# A minibinder against a STAS/SEC14 domain-containing protein

The starting design was an 80-residue minibinder that laid three helices against a largely helical face of its target, a STAS/SEC14 domain-containing protein. Every structure and binding effect described here was computed, not measured.

Target sequence: MIHLIDTADNVVAFRALAEVTKDDFQAVVVPSIDKLVKRINEINFLLVLDTDIGNFTSGAWLQDILVGLKHLGKWNRAAIVSDSDEIISFTNGFSYVVPGEFRGFKKLDFNKALNWAEGNI

Starting binder sequence: QRRRLPTLEELIAKNAAGDFDDNDDYLRFVDDVYEVATDLIAAEARRRGRPGVTYRVARRALEAYFRLLERAFRNYLASQ

A model of the two together, with the target as the first chain:
Amino acid sequence: MIHLIDTADNVVAFRALAEVTKDDFQAVVVPSIDKLVKRINEINFLLVLDTDIGNFTSGAWLQDILVGLKHLGKWNRAAIVSDSDEIISFTNGFSYVVPGEFRGFKKLDFNKALNWAEGNI
Amino acid sequence: QRRRLPTLEELIAKNAAGDFDDNDDYLRFVDDVYEVATDLIAAEARRRGRPGVTYRVARRALEAYFRLLERAFRNYLASQ
Repeated sequence: MIHLIDTADNVVAFRALAEVTKDDFQAVVVPSIDKLVKRINEINFLLVLDTDIGNFTSGAWLQDILVGLKHLGKWNRAAIVSDSDEIISFTNGFSYVVPGEFRGFKKLDFNKALNWAEGNI
Repeated sequence: QRRRLPTLEELIAKNAAGDFDDNDDYLRFVDDVYEVATDLIAAEARRRGRPGVTYRVARRALEAYFRLLERAFRNYLASQ
């Protein structure tokens, strides 16, 4: 399941926990990103992974990339918060390939991740 | 099998509907997402003047993404 995190109006922020499905993305993430793009024409994004990546369904992974591609030119800062070194390494490496800046943070650095996504640092 | 690559809009609609005939249909869909993603990322990199992000580089980055997805695919196939 995916929950919204209350944050600054220039960022869409979410927490993923337990099983994560494509319906979670469609119901929560997609509308939030679409509204942000309509309002400010750029995406600042934060996702906290409070679940194992094995708990993402294949449809959730597919929806994640499709949402990313829908607004590919609009990505500015995307923070992925996870204690998984694999996820952090992937995120930081993927950042060199895609538009914007993608950065991985440990969960203890959540406030740093949020401030960075907001553009404060 | 030589067919036209779907548009992004078609891929989004197919994923939302979730109407896959069988595992082969599902795996073809995943391959289409992979190829469309590679094309779009390489095109955007070219538009932004990032000559280092070639089709081959974008493809390699997406292979890393799809290795994460492969774990979820194995869980899906095992649950059938």

Binder helices 1 and 2 covered a hydrophobic strip formed by target L62, L66 and L69. The end of helix 2 and the following loop met target V97, V98 and P99, while helix 3 ran past target F94, F90 and W61. Each step below made one swap in the parent sequence, meaning the best design up to that point.

## Helix 3's outer end and the packing of helices 1 and 2

A72Y, in helix 3, left the design a weaker binder in the prediction. The alanine had made no lasting contact with the target, whereas the tyrosine reached target I53 and G54. Those added contacts did not explain the loss, although fitting a large ring at this edge may have carried a cost.

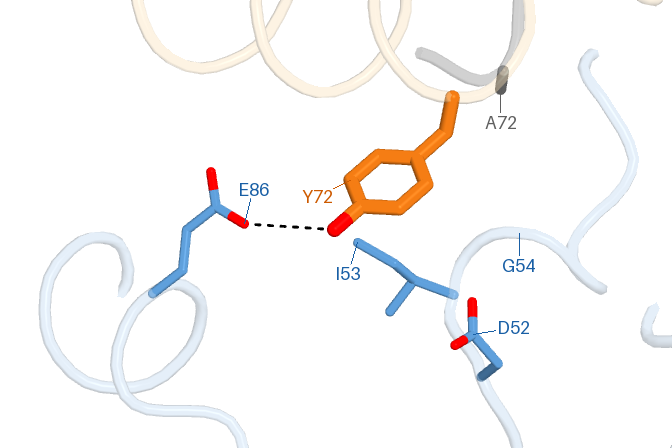
A72Y near target D52, I53, G54 and E86, with the old binder laid onto the new pose, the old side chain gray, the new one orange and target residues blue. Here and below, any dashes link polar atoms that lie close in one sampled model; only those that persist from model to model count as bonds in the text.

Upon the L11Q swap in helix 1, the complex was predicted to form less readily. Leucine had rested against target L66, which glutamine only grazed. A polar amide is a poor partner for a leucine side chain, so the swap probably gave up useful hydrophobic packing.

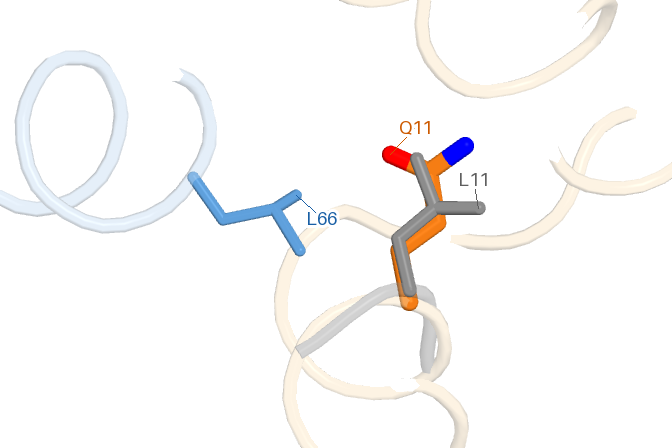
L11Q beside target L66.

The modelled binding of the helix 2 variant I41W fell short of the parent sequence's. Isoleucine had bridged target L72 and V97. Tryptophan left L72, spread over target F94, V97, V98 and P99, and hydrogen-bonded to the V97 backbone. Binder R48 and Y65 gained contacts too, so the result suggested that the original fit mattered more than a wider reach.

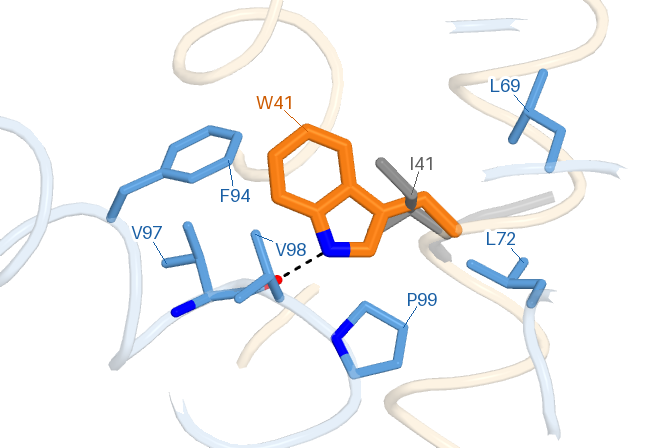
I41W among target L69, L72, F94, V97, V98 and P99.

## Charged residues at the rim

The binder with E44D, in helix 2, was expected to roughly match the parent sequence, and the swap was not kept. The shorter acid still lay against target L72 and P99. Binder I41 lost touch with target L72, and binder R48 and R50 lost their hydrogen bonds to the backbone of target G73 and V98, apparently at little cost.

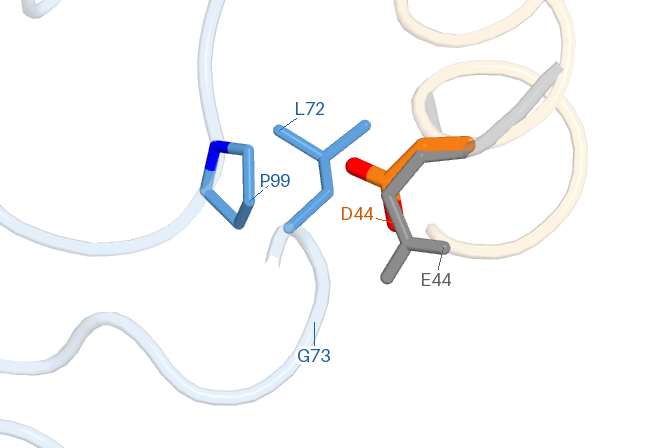
E44D next to target L72, G73 and P99.

For R71H, in helix 3, the predicted binding outlook was neutral, and the parent sequence stood. Arginine's salt bridge to target E86 gave way to histidine packing against target G54. Farther off, the backbone of binder A16 gained a hydrogen bond to target K22, while binder I12 left target K70. Exposed salt bridges compete with water, which may be why this one seemed replaceable.

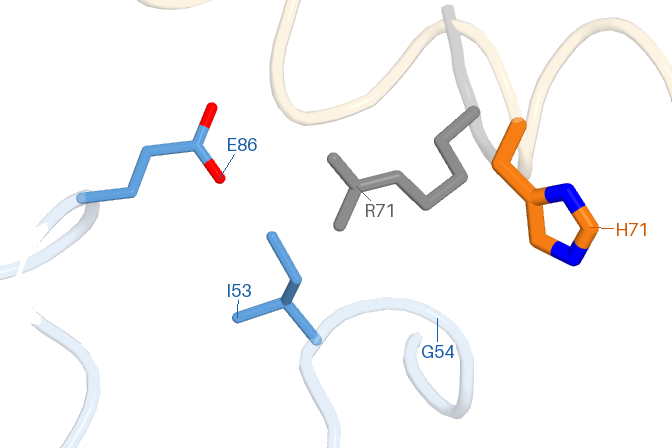
R71H with target I53, G54 and E86.

## Along the target's leucines

Following I41L in helix 2, the modelled complex was less stable. Leucine kept the contact with target L72 but touched V98 in place of V97, and new contacts from binder V53 and F66 did not compensate. Since both a bulky ring and an isomer of the same size fared worse, this site probably suited isoleucine's particular shape, branched close to the backbone.

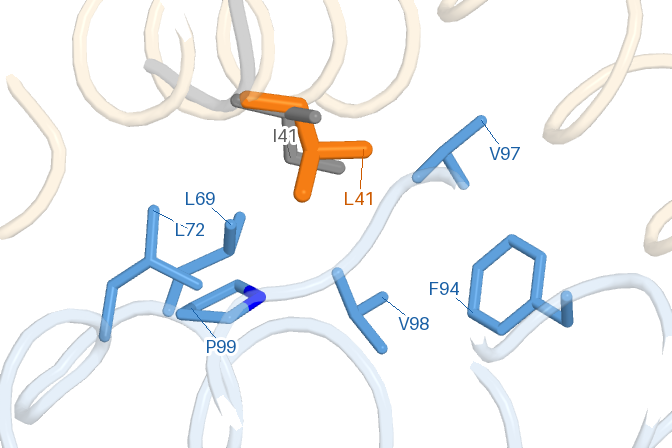
I41L surrounded by target L69, L72, F94, V97, V98 and P99.

V33R, in the middle of helix 2, made the design a far weaker predicted binder. Valine had nestled against target L62 and L66. Arginine touched target L62 and I65 instead, and binder V30 came away from L62. The likely problem was a long, charged side chain pushed into a greasy patch with nothing to balance its charge.

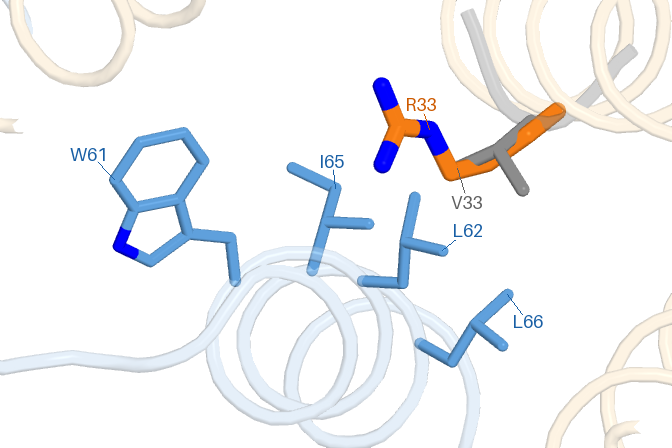
V33R facing target W61, L62, I65 and L66.

With L8W in helix 1, the complex was computed to form far less readily. Leucine had leaned on target L69. Tryptophan contacted target L66, L69 and K70 and hydrogen-bonded to the L66 backbone, while binder I12 lost its hold on K70. The ring may have crowded its neighbours, but the contacts alone did not account for so large a drop.

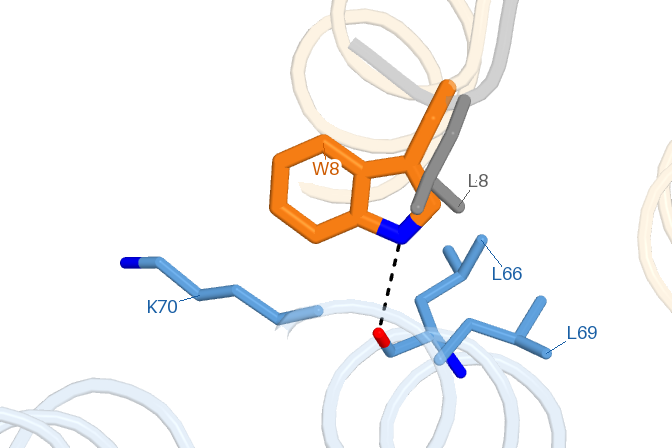
L8W against target L66, L69 and K70.

## Helix 3 and the target surface around W61

Predicted binding of the Y76R variant, altered near the end of helix 3, paralleled that of the parent sequence, which was still the starting design. Tyrosine had had no steady partner on the target. Arginine lay along target G54 and N55, hydrogen-bonding to N55 and to the G54 backbone. Such peripheral bonds may simply have replaced bonds to water.

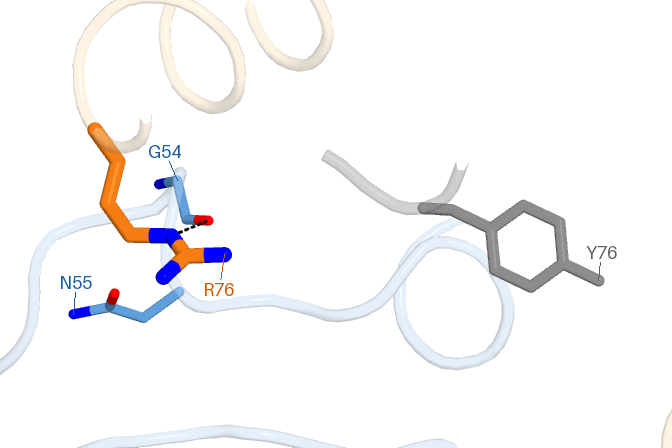
Y76R near target G54 and N55, with the old binder laid onto the new pose.

The binder with L69F, in helix 3, was predicted to outbind the parent sequence, and it became the new parent. Binder L69 had touched only target W61, whereas phenylalanine also reached target I53 and F56. Binder F66 and F73 settled against W61 as well, although the salt bridge from binder R71 to target E86 disappeared. A broad, flat ring plausibly filled this aromatic patch better than leucine had.

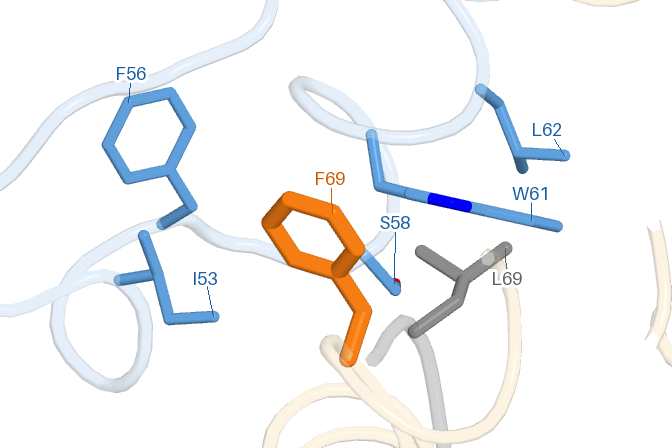
Binder swap L69F among target I53, F56, S58, W61 and L62.

The computed outlook for L68R, one residue earlier in helix 3, was neutral, so leucine stayed. It had contacted target I53, E86 and F90. Arginine kept E86 and F90 and formed a salt bridge with E86, but gave up I53, while binder A64 and F66 lost contacts of their own. The charge pairing and the lost packing may have cancelled out.

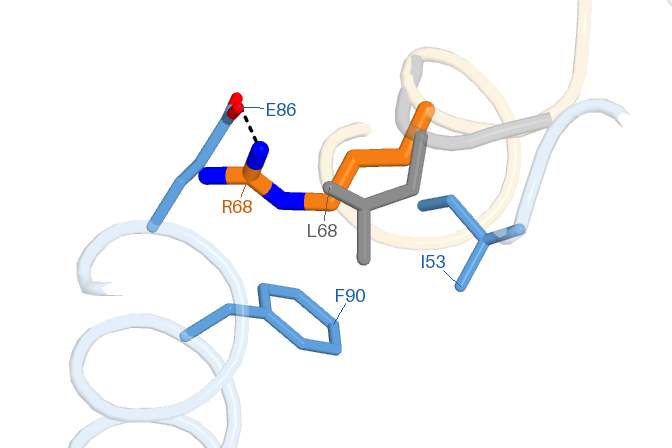
L68R beside target I53, E86 and F90.

## Either side of target W61 and L62

Following N15L in helix 1, the complex was predicted to be more stable, and this swap joined L69F in the parent sequence. Asparagine had hydrogen-bonded to target Q63 and touched target L66. Leucine gave up that bond but kept the one from its own backbone to target K22, and it fitted against target K22, L62, Q63 and L66. Extending the nonpolar cover over the leucine strip appeared to be worth more than the polar contact.

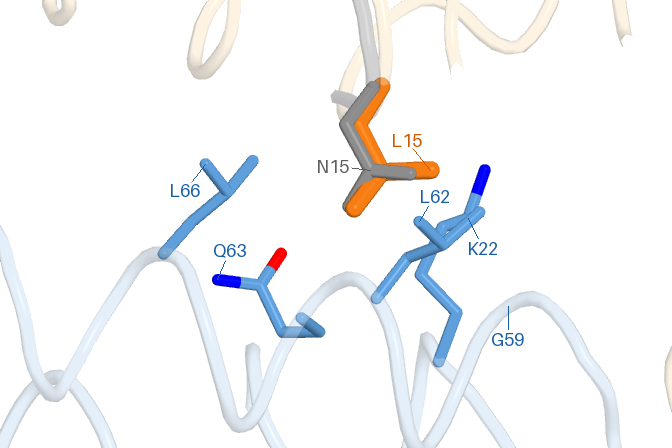
N15L with target K22, G59, L62, Q63 and L66.

F69H, back in helix 3, left the design an about equally good binder in the model, and phenylalanine was retained. In this parent, binder F69 lay against target F56 and W61. Histidine held both and added target I53. Its similar showing suggested that a flat aromatic ring, more than hydrophobicity alone, was the useful feature here.

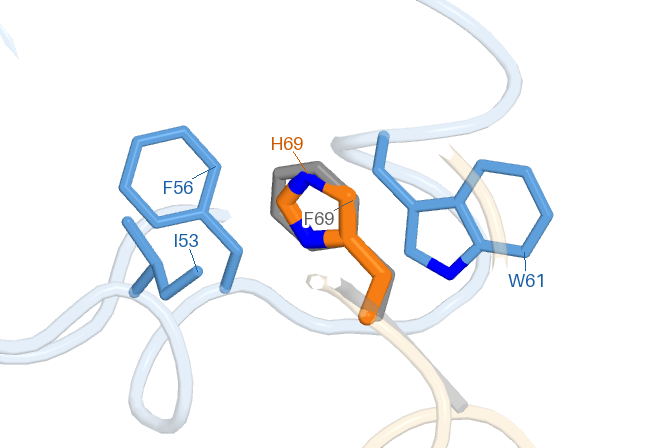
F69H against target I53, F56 and W61.

## The binder loop and the starts of helices 2 and 3

Upon the G52E swap in the binder loop, the complex was expected to form about as readily, and glycine stayed. Glycine had made no consistent target contact, and glutamate merely brushed target Y96. Binder I41 lost its contact with target V97, and binder R50 its bond to the target V98 backbone. The new charge probably remained mostly in water.

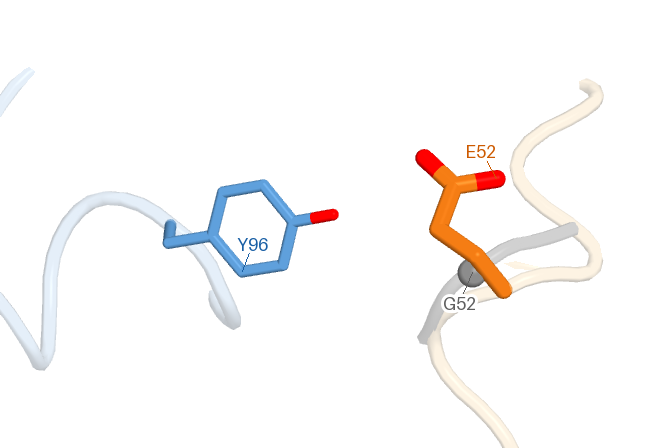
G52E near target Y96.

The Y26D variant, changed early in helix 2, underperformed the parent sequence in predicted binding. Tyrosine had hydrogen-bonded to target S58 while covering target L62, and aspartate kept neither contact. Helix 3 contacts also shifted, with binder R71 regaining its salt bridge and binder F73 leaving target W61. Aspartate was probably too short and too polar to do either of tyrosine's jobs, though this step could not show which mattered more.

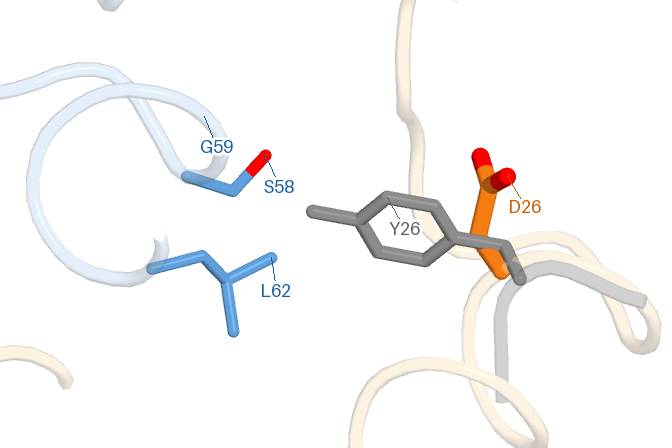
Y26D beside target S58, G59 and L62.

The binder with A58R, early in helix 3, was computed to bind less well than the parent sequence. Alanine had only skimmed target V97. Arginine pressed against it, but binder I41 and V53 both lost V97, and binder R50 lost its bond to the target V98 backbone. The long side chain seemed to have displaced better-fitting neighbours.

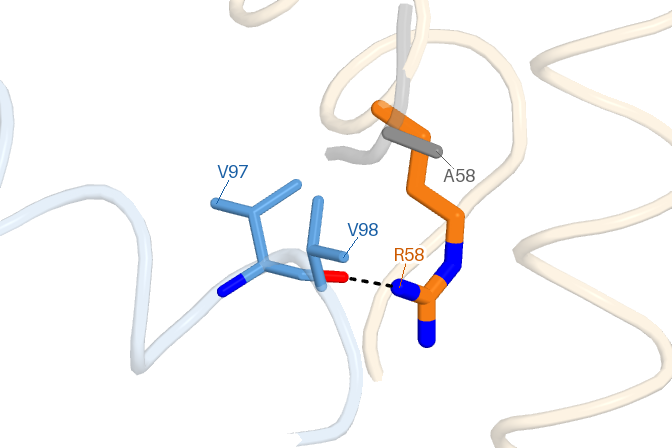
A58R next to target V97 and V98.

For R50N, in the binder loop, the modelled binding outlook was neutral, and arginine remained. Its hydrogen bond to the target V98 backbone vanished with the swap, and asparagine made only glancing contact with target Y96. As with E44D and G52E, losing this bond seemed to matter little.

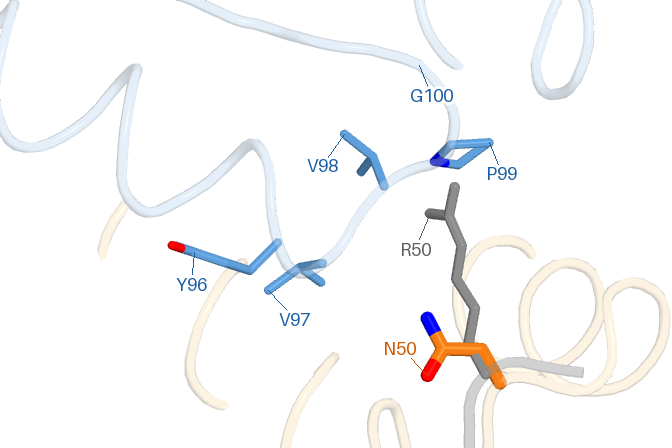
R50N along target Y96, V97, V98, P99 and G100.

## The whole interface

The best design overall carried L69F and N15L. It was predicted to bind better than the starting design, and its interface was modelled with confidence.

Final binder sequence: QRRRLPTLEELIAKLAAGDFDDNDDYLRFVDDVYEVATDLIAAEARRRGRPGVTYRVARRALEAYFRLFERAFRNYLASQ

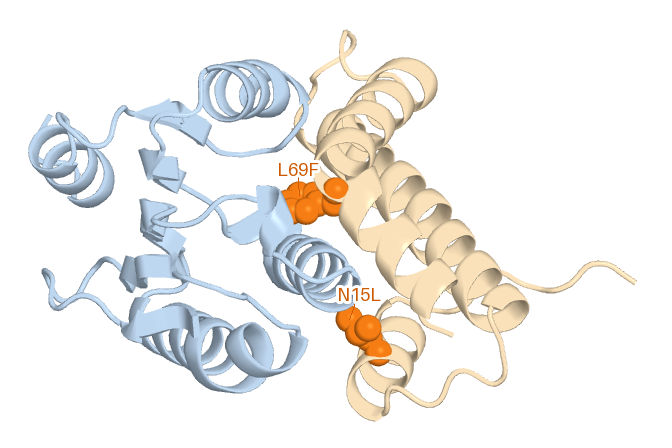
The whole final complex, with the target pale blue, the binder pale orange and the side chains changed by N15L and L69F as orange spheres.

The predictions favored well-fitted nonpolar side chains over target L62, L66 and L69: leucines at binder positions 8, 11 and 15, and a compact valine at 33. They also favored tyrosine at binder position 26, spanning target S58 and L62, and isoleucine at binder position 41, between target L72 and V97. At binder position 69, facing target F56 and W61, they favored an aromatic ring, with phenylalanine and histidine faring alike.

Binder positions 44, 50, 52, 68, 71 and 76 tolerated the swaps tried, and new hydrogen bonds or salt bridges there brought no clear predicted gain. The computations argued most strongly against arginine at binder position 33 and tryptophan at 8. They also disfavored polar replacements at 11 and 26, reshaping 41, and large side chains in place of the alanines at 58 and 72. Overall, they favored side chains matched in shape to the target's hydrophobic patches over those that merely touched more of it.